The target is glutaredoxin from Paenibacillaceae, possibly a single domain of the protein.

Target sequence: MTLSAKVEVFVDGSPRCEDVVRQVKELACSKCEVIVYNLNDPISIANMANKASDYGIENFPAVTINGKLVEIDKLKNVKASHS

Starting nanobody, numbered sequentially along the chain: DVQLVESGGGLVQAGGSLRLSCAASGFTFSKAAMYWGRQAPGKGREWVSGITGKTGTIAYASSVKGRFTISRDNAKNTLYLQMNNLKPEDTALYYCVKVAFERDPDGSYSFKGIYWGQGTQVTVSS

Co-folded model of the target and the binder:
Amino acid sequence: MTLSAKVEVFVDGSPRCEDVVRQVKELACSKCEVIVYNLNDPISIANMANKASDYGIENFPAVTINGKLVEIDKLKNVKASHS
Amino acid sequence: DVQLVESGGGLVQAGGSLRLSCAASGFTFSKAAMYWGRQAPGKGREWVSGITGKTGTIAYASSVKGRFTISRDNAKNTLYLQMNNLKPEDTALYYCVKVAFERDPDGSYSFKGIYWGQGTQVTVSS
Repeated sequence: MTLSAKVEVFVDGSPRCEDVVRQVKELACSKCEVIVYNLNDPISIANMANKASDYGIENFPAVTINGKLVEIDKLKNVKASHS
Repeated sequence: DVQLVESGGGLVQAGGSLRLSCAASGFTFSKAAMYWGRQAPGKGREWVSGITGKTGTIAYASSVKGRFTISRDNAKNTLYLQMNNLKPEDTALYYCVKVAFERDPDGSYSFKGIYWGQGTQVTVSS
């Protein structure tokens, strides 16, 4: 998988998901664009739905890199091993 | 079965007003995020306005803010769109839309799809 310029984070807006957002932003490269969508805002919800349909995302929270789904547990494992 | 039936469209002069209604059934309306979408001739579908079920949070596309008002009546399972100061560029087929995110027992959410009604035509003459 090539390095991504566009990272999209799909969350429910809960405190639990804030850690996911933080981890992604800490791991993103300096040239990566990080976009966060959540269930708190109707426009964000609509964008999430369109992206979920396009990318084939069924469950949330989720993270994609250039439209390809990435395992969130993998992100946590990488973070945990560095701490 | 999700059913969404729009009404209230028609032909109106620029500067006029229309009120759209959407009768909803087959789901718990009060908990659902509901939207108005539209599709103008030769264009893709676009979101116009939305309202969440949980908090009642409202948003509008910039092109309609200040002119359109979304509301819902949970007792009647009905979604509304009041459209004022209509412009020819508002001409479109207007859809009632349900966006289905459902909470799973483990606290995560599942995306179940986007449900569109048949639409009601709004035509604004100059």

All structures and binding effects here are computed predictions, not measurements.

## Trial 1: I58T, F101Q

The predicted outcome of I58T with F101Q is a less stable complex. I58 in CDR2 only grazes target P42, whereas F101 in CDR3 rests against target L39, I45, M48, A49 and F60. The variant has no reliable pose, but polar glutamine plausibly suits that greasy patch poorly.

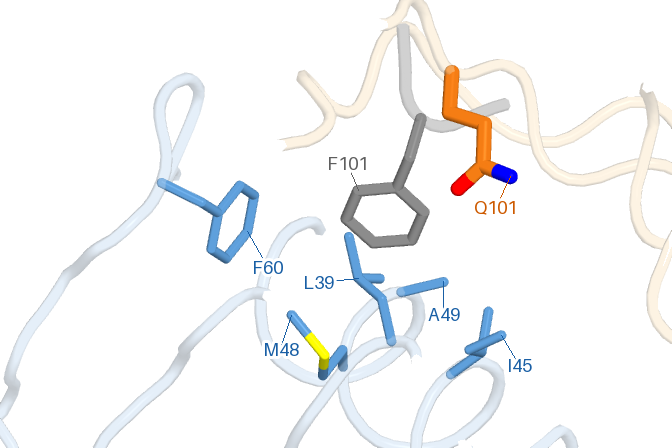
F101Q overlaid on the earlier pose near L39, I45, M48 and F60, with the old side chain gray, the new one orange and target residues blue. Throughout, dashed lines are the polar contacts of just the one model drawn; a bond that most other predictions lack is treated as absent in the text.

## Trial 2: Y35F, F101I

Per the model, Y35F with F101I greatly enhances recognition, and this becomes the running best. In CDR1, F35 keeps target P42 and I45 but loses the hydrogen bond to P42's backbone. I101 retains only target L39 and F60, while binder Y109 gains packing against F60. Both replacements are nonpolar, like this surface, but the contacts don't explain so large a gain.

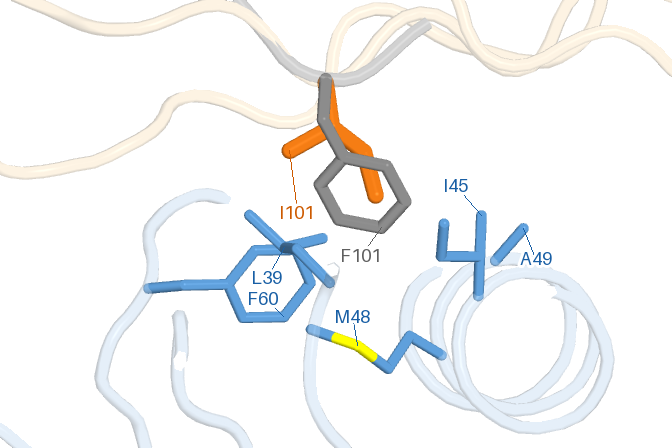
F101I beside target L39, I45, M48 and F60.

## Trial 3: G50N, I51L, Y109R, S110A

These edits are predicted to weaken binding sharply, and no dependable pose emerges. G50 and I51 only skim target P42. In CDR3, Y109 lies against target D12, L39 and F60, and S110 hydrogen-bonds to target N59. Losing the ring and the serine hydroxyl could both matter.

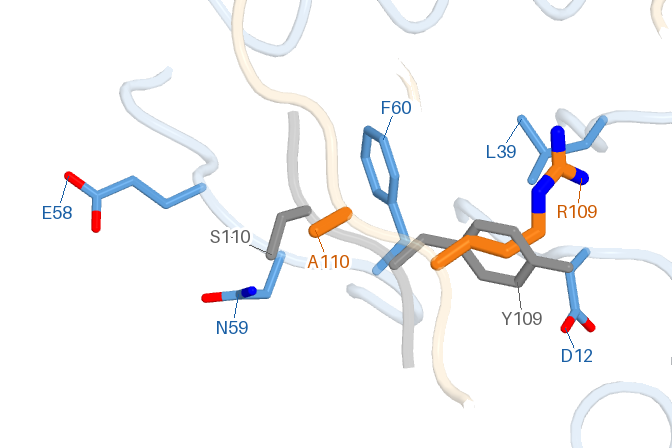
Y109R and S110A overlaid on the earlier pose near target D12, L39, N59 and F60.

## Trial 4: T55G, D104R, S108Y, F111M

With this set, predicted binding goes far down and placement is uncertain. T55, D104 and S108 have little or no target contact, but F111 in CDR3 sits against target A49, A52 and F60. Flexible methionine may replace that ring poorly, though it isn't tested alone.

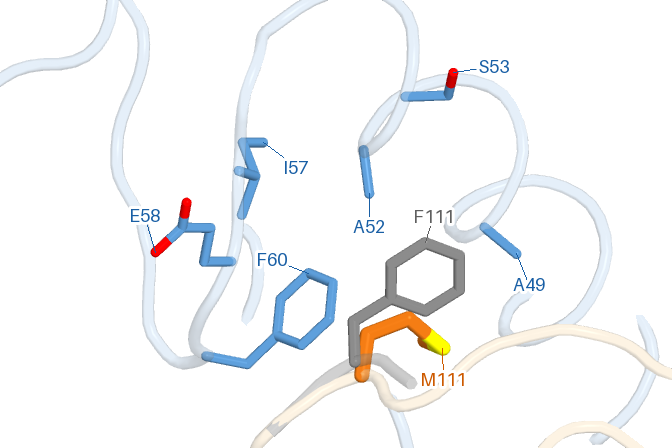
F111M near target A49, A52 and F60.

## Trial 5: G50Y, T55S, T57S, Y109R

These edits yield a binder expected to grip far less firmly than the running best, with no trustworthy pose. Tyrosine adds bulk at G50 near target P42, T57S trims a side chain touching that proline, and Y109 again loses its ring. Any could contribute.

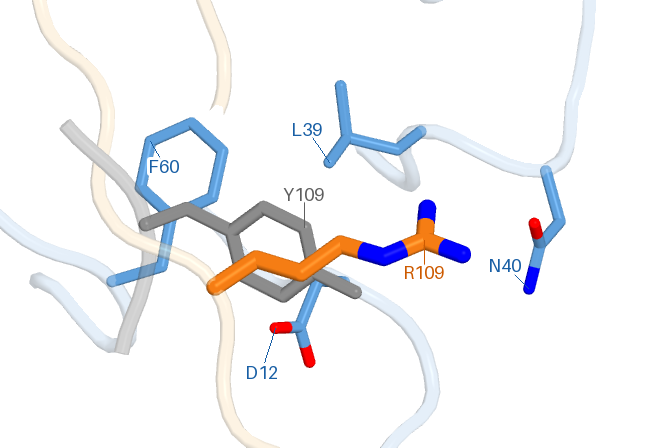
Y109R near target D12, L39 and F60.

## Trial 6: F111Y

The computed outcome of F111Y is a destabilized complex. The ring keeps target A52 and F60 and trades A49 for M48 and E58, while the backbone hydrogen bond to E58 survives. Binder W47 gains hydrogen bonds to target A46 and N50, and I101 reaches target M48, but Y109 loses target L39. This mixed exchange doesn't clearly explain the decline.

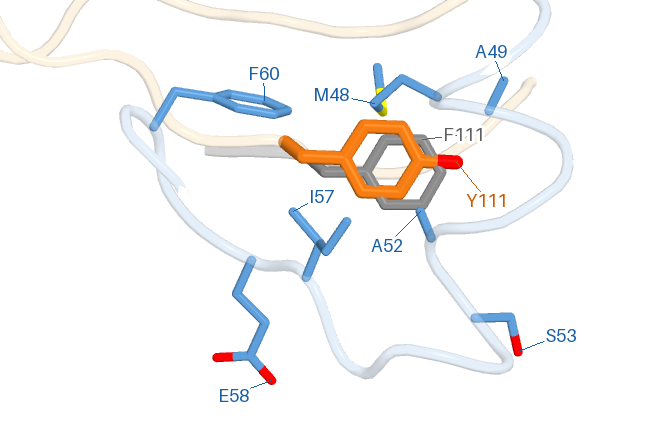
F111Y among target M48, A49, A52, E58 and F60.

## Trial 7: S110G

Per the model, S110G probably impairs recognition. Serine hydrogen-bonds to target N59, whereas glycine only brushes target E58 and N59. Since this edit stands alone, it suggests that the serine is useful, through its hydrogen bond or by keeping CDR3 less floppy.

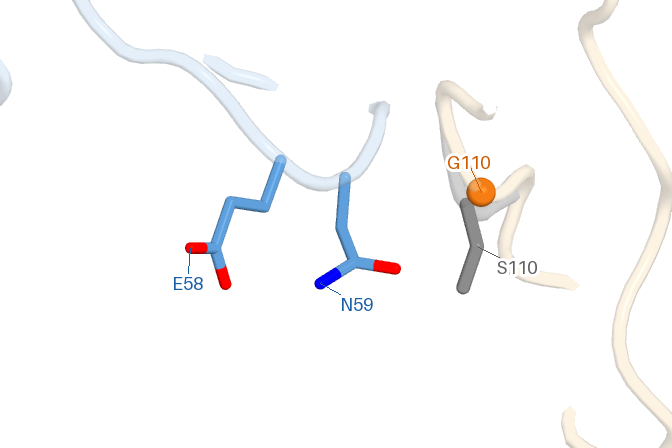
S110G beside target E58 and N59.

## Trial 8: I51V, Y109N, S110D, I114L

This combination weakens predicted binding severely and leaves the pose unresolved. Beyond the conservative swaps at I51 and I114, which sit by target P42 and A49 respectively, it removes Y109's ring and puts a negative charge near target E58. Lost packing and repulsion are both plausible.

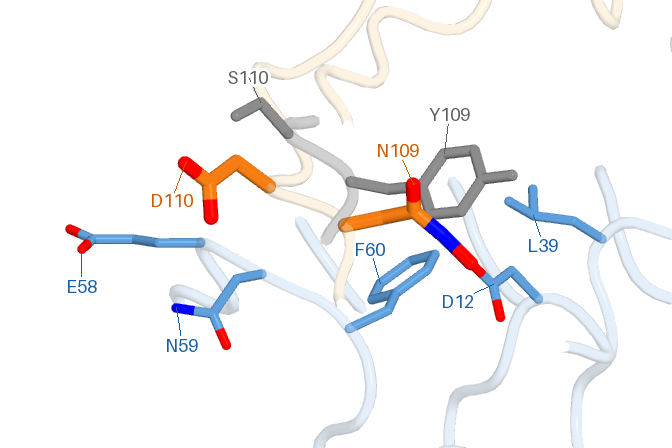
Y109N and S110D near target D12, L39, E58, N59 and F60.

## Trial 9: T52S, S110Y

For this pair, modelled binding drops steeply, with no credible placement. T52S removes a methyl from a CDR2 residue touching target P42. S110Y puts a large ring where a small side chain bonds to target N59, which may crowd the loop.

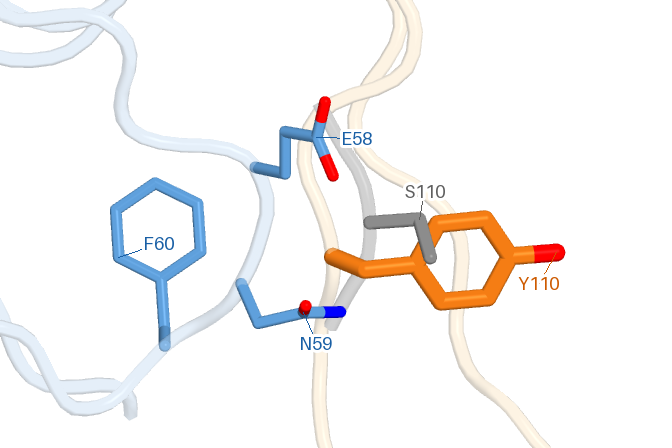
S110Y near target E58, N59 and F60.

## Trial 10: A33H

A33H yields a binder predicted to grip more firmly, and it becomes the running best. This CDR1 position touches target I45 both before and after. Histidine may cover more of the isoleucine than alanine can, although no new partner appears.

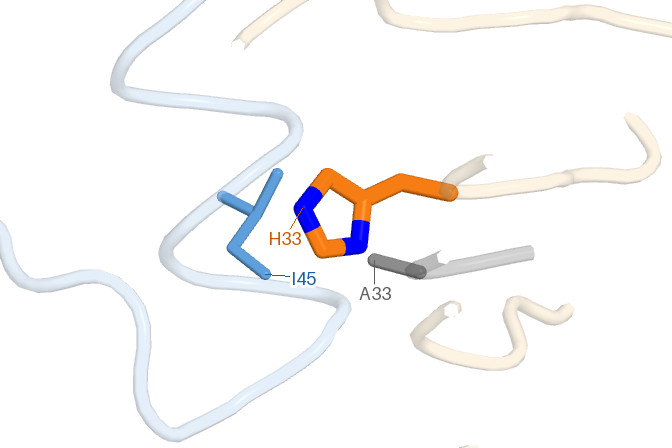
A33H against target I45.

## Trial 11: D104E, F111V

The predicted outcome of D104E with F111V is a less stable complex. Position 104 stays marginal to target N59. V111 keeps target A49 and F60 but loses A52, S53 and E58, including the backbone hydrogen bond. Binder I101 loses target F60, and the bond to N59 passes from binder S110 to S108. Valine seems too short for this site.

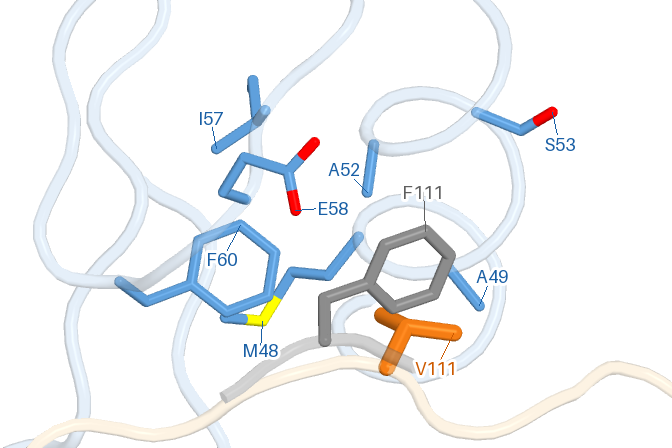
F111V near target A49, A52, S53, E58 and F60.

## Trial 12: F35L, G50L, T57P, D104M

Per the model, these edits badly impair recognition, and no firm pose is found. F35L removes a ring lying against target P42, I45 and A46, while G50L and T57P reshape CDR2 beside P42. D104 is peripheral. Disturbed packing around the target proline is a reasonable guess.

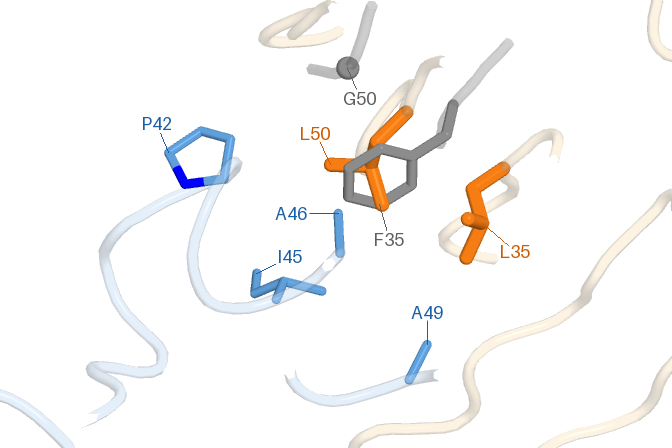
F35L and G50L near target P42, I45 and A46.

## Trial 13: A59V, F111R

This pair is expected to weaken binding greatly, and the binder's position is uncertain. A59V enlarges a CDR2 contact with target P42. F111R brings charge to the largely nonpolar site by target A49, A52 and F60. Either could be responsible.

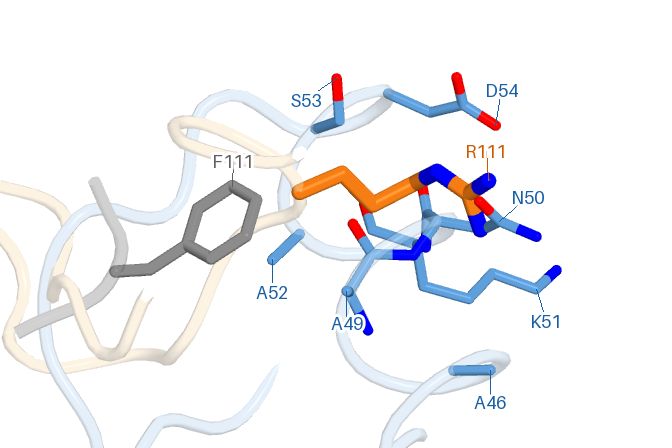
F111R overlaid on the earlier pose near target A49, N50, A52 and S53.

## Trial 14: T52L, G107D, S108E, F111V

Here computed binding goes far down, without a convincing pose. T52L adds bulk at target P42, and G107D and S108E add acids near target D12 and F60, respectively. Repulsion from D12 may compound the loss of F111's ring.

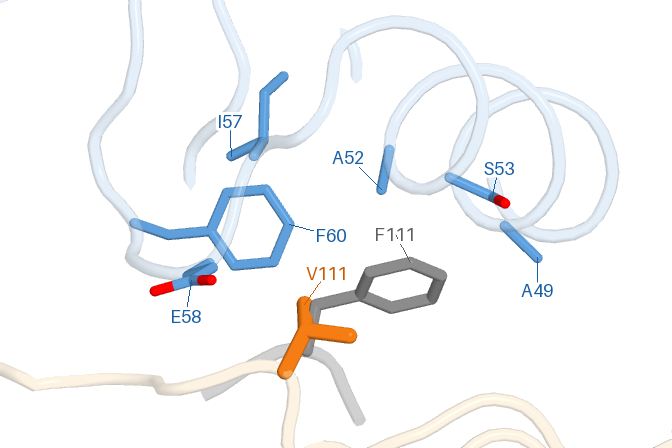
F111V near target A49, A52, E58 and F60.

## Trial 15: T52V, D104N, F111Y, I114T

These edits yield a binder modelled to grip more firmly, and it becomes the running best. V52 extends from target P42 to N40 and D41, N104 stays peripheral, and T114 largely releases target A49. Y111 again trades target A49 for M48. Binder W47 gains a hydrogen bond to target N50 and I101 adds target I45 and M48, while F35 loses target A46 and Y109 loses target L39.

Since F111Y alone lowers predicted binding, its companions or the H33 background probably make the difference. V52's wider contact is one candidate.

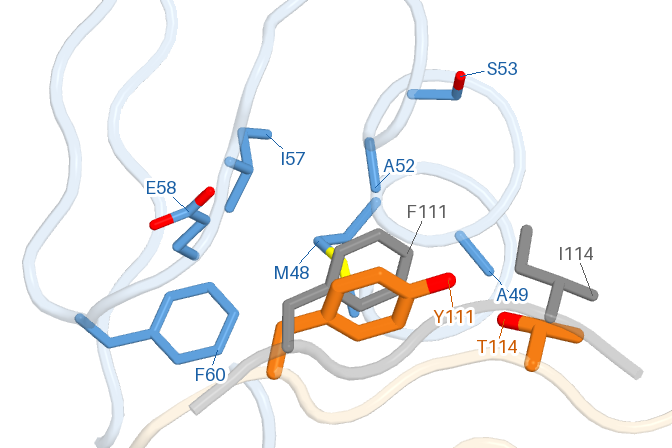
F111Y and I114T near target M48, A49, A52, E58 and F60.

## Trial 16: G50I, V99T, Y109T, Y111V

The computed outcome of this set is a strongly destabilized complex with no reliable pose. G50I adds bulk near target P42, and V99T in CDR3 puts a hydroxyl against nonpolar target I45 and A49. Y109T and Y111V remove the rings touching target F60, plausibly a major cost.

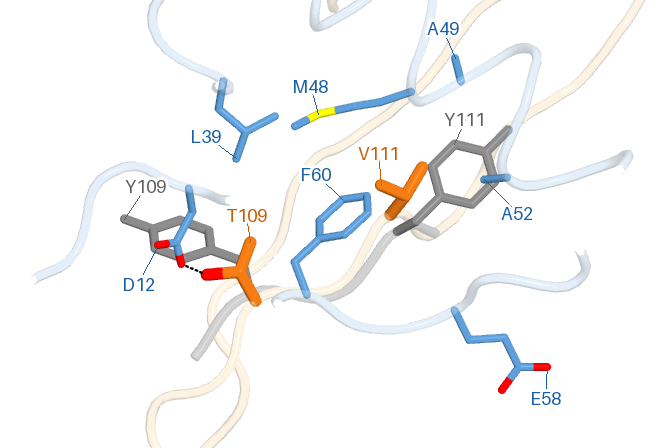
Y111V and Y109T near target D12, M48, A52, E58 and F60.

## What this target wants

The best design overall comes from trial 15 and carries A33H, Y35F, T52V, F101I, D104N, F111Y and I114T. It is predicted to bind far better than the start, with a confidently modelled interface.

Final sequence: DVQLVESGGGLVQAGGSLRLSCAASGFTFSKAHMFWGRQAPGKGREWVSGIVGKTGTIAYASSVKGRFTISRDNAKNTLYLQMNNLKPEDTALYYCVKVAIERNPDGSYSYKGTYWGQGTQVTVSS

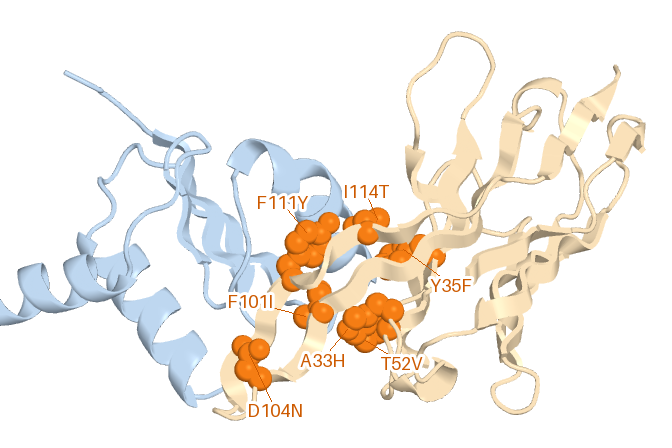
The final complex, with the target pale blue, the binder pale orange and changed side chains as orange spheres.

The predictions favor mostly nonpolar coverage of the target's helical stretch from P42 to A52, along with L39 and F60. Binder H33 and F35 cover target I45, compact V52, T57 and A59 surround target P42, and hydrophobic V99 and I101 fill in around I45, M48 and A49. Framework W47 hydrogen-bonds to target A46 and N50.

Along the target's E58 to F60 loop, they favor aromatics at binder 109 and 111, whose backbones hydrogen-bond to F60 and E58, with serine between them for N59. Tyrosine at 111 comes out ahead only alongside other edits.

They disfavor losing those rings, replacing S110, enlarging G50, and placing glutamine at 101 or arginine at 111. Apart from S110G, these warnings rest on combined edits, so individual blame remains uncertain.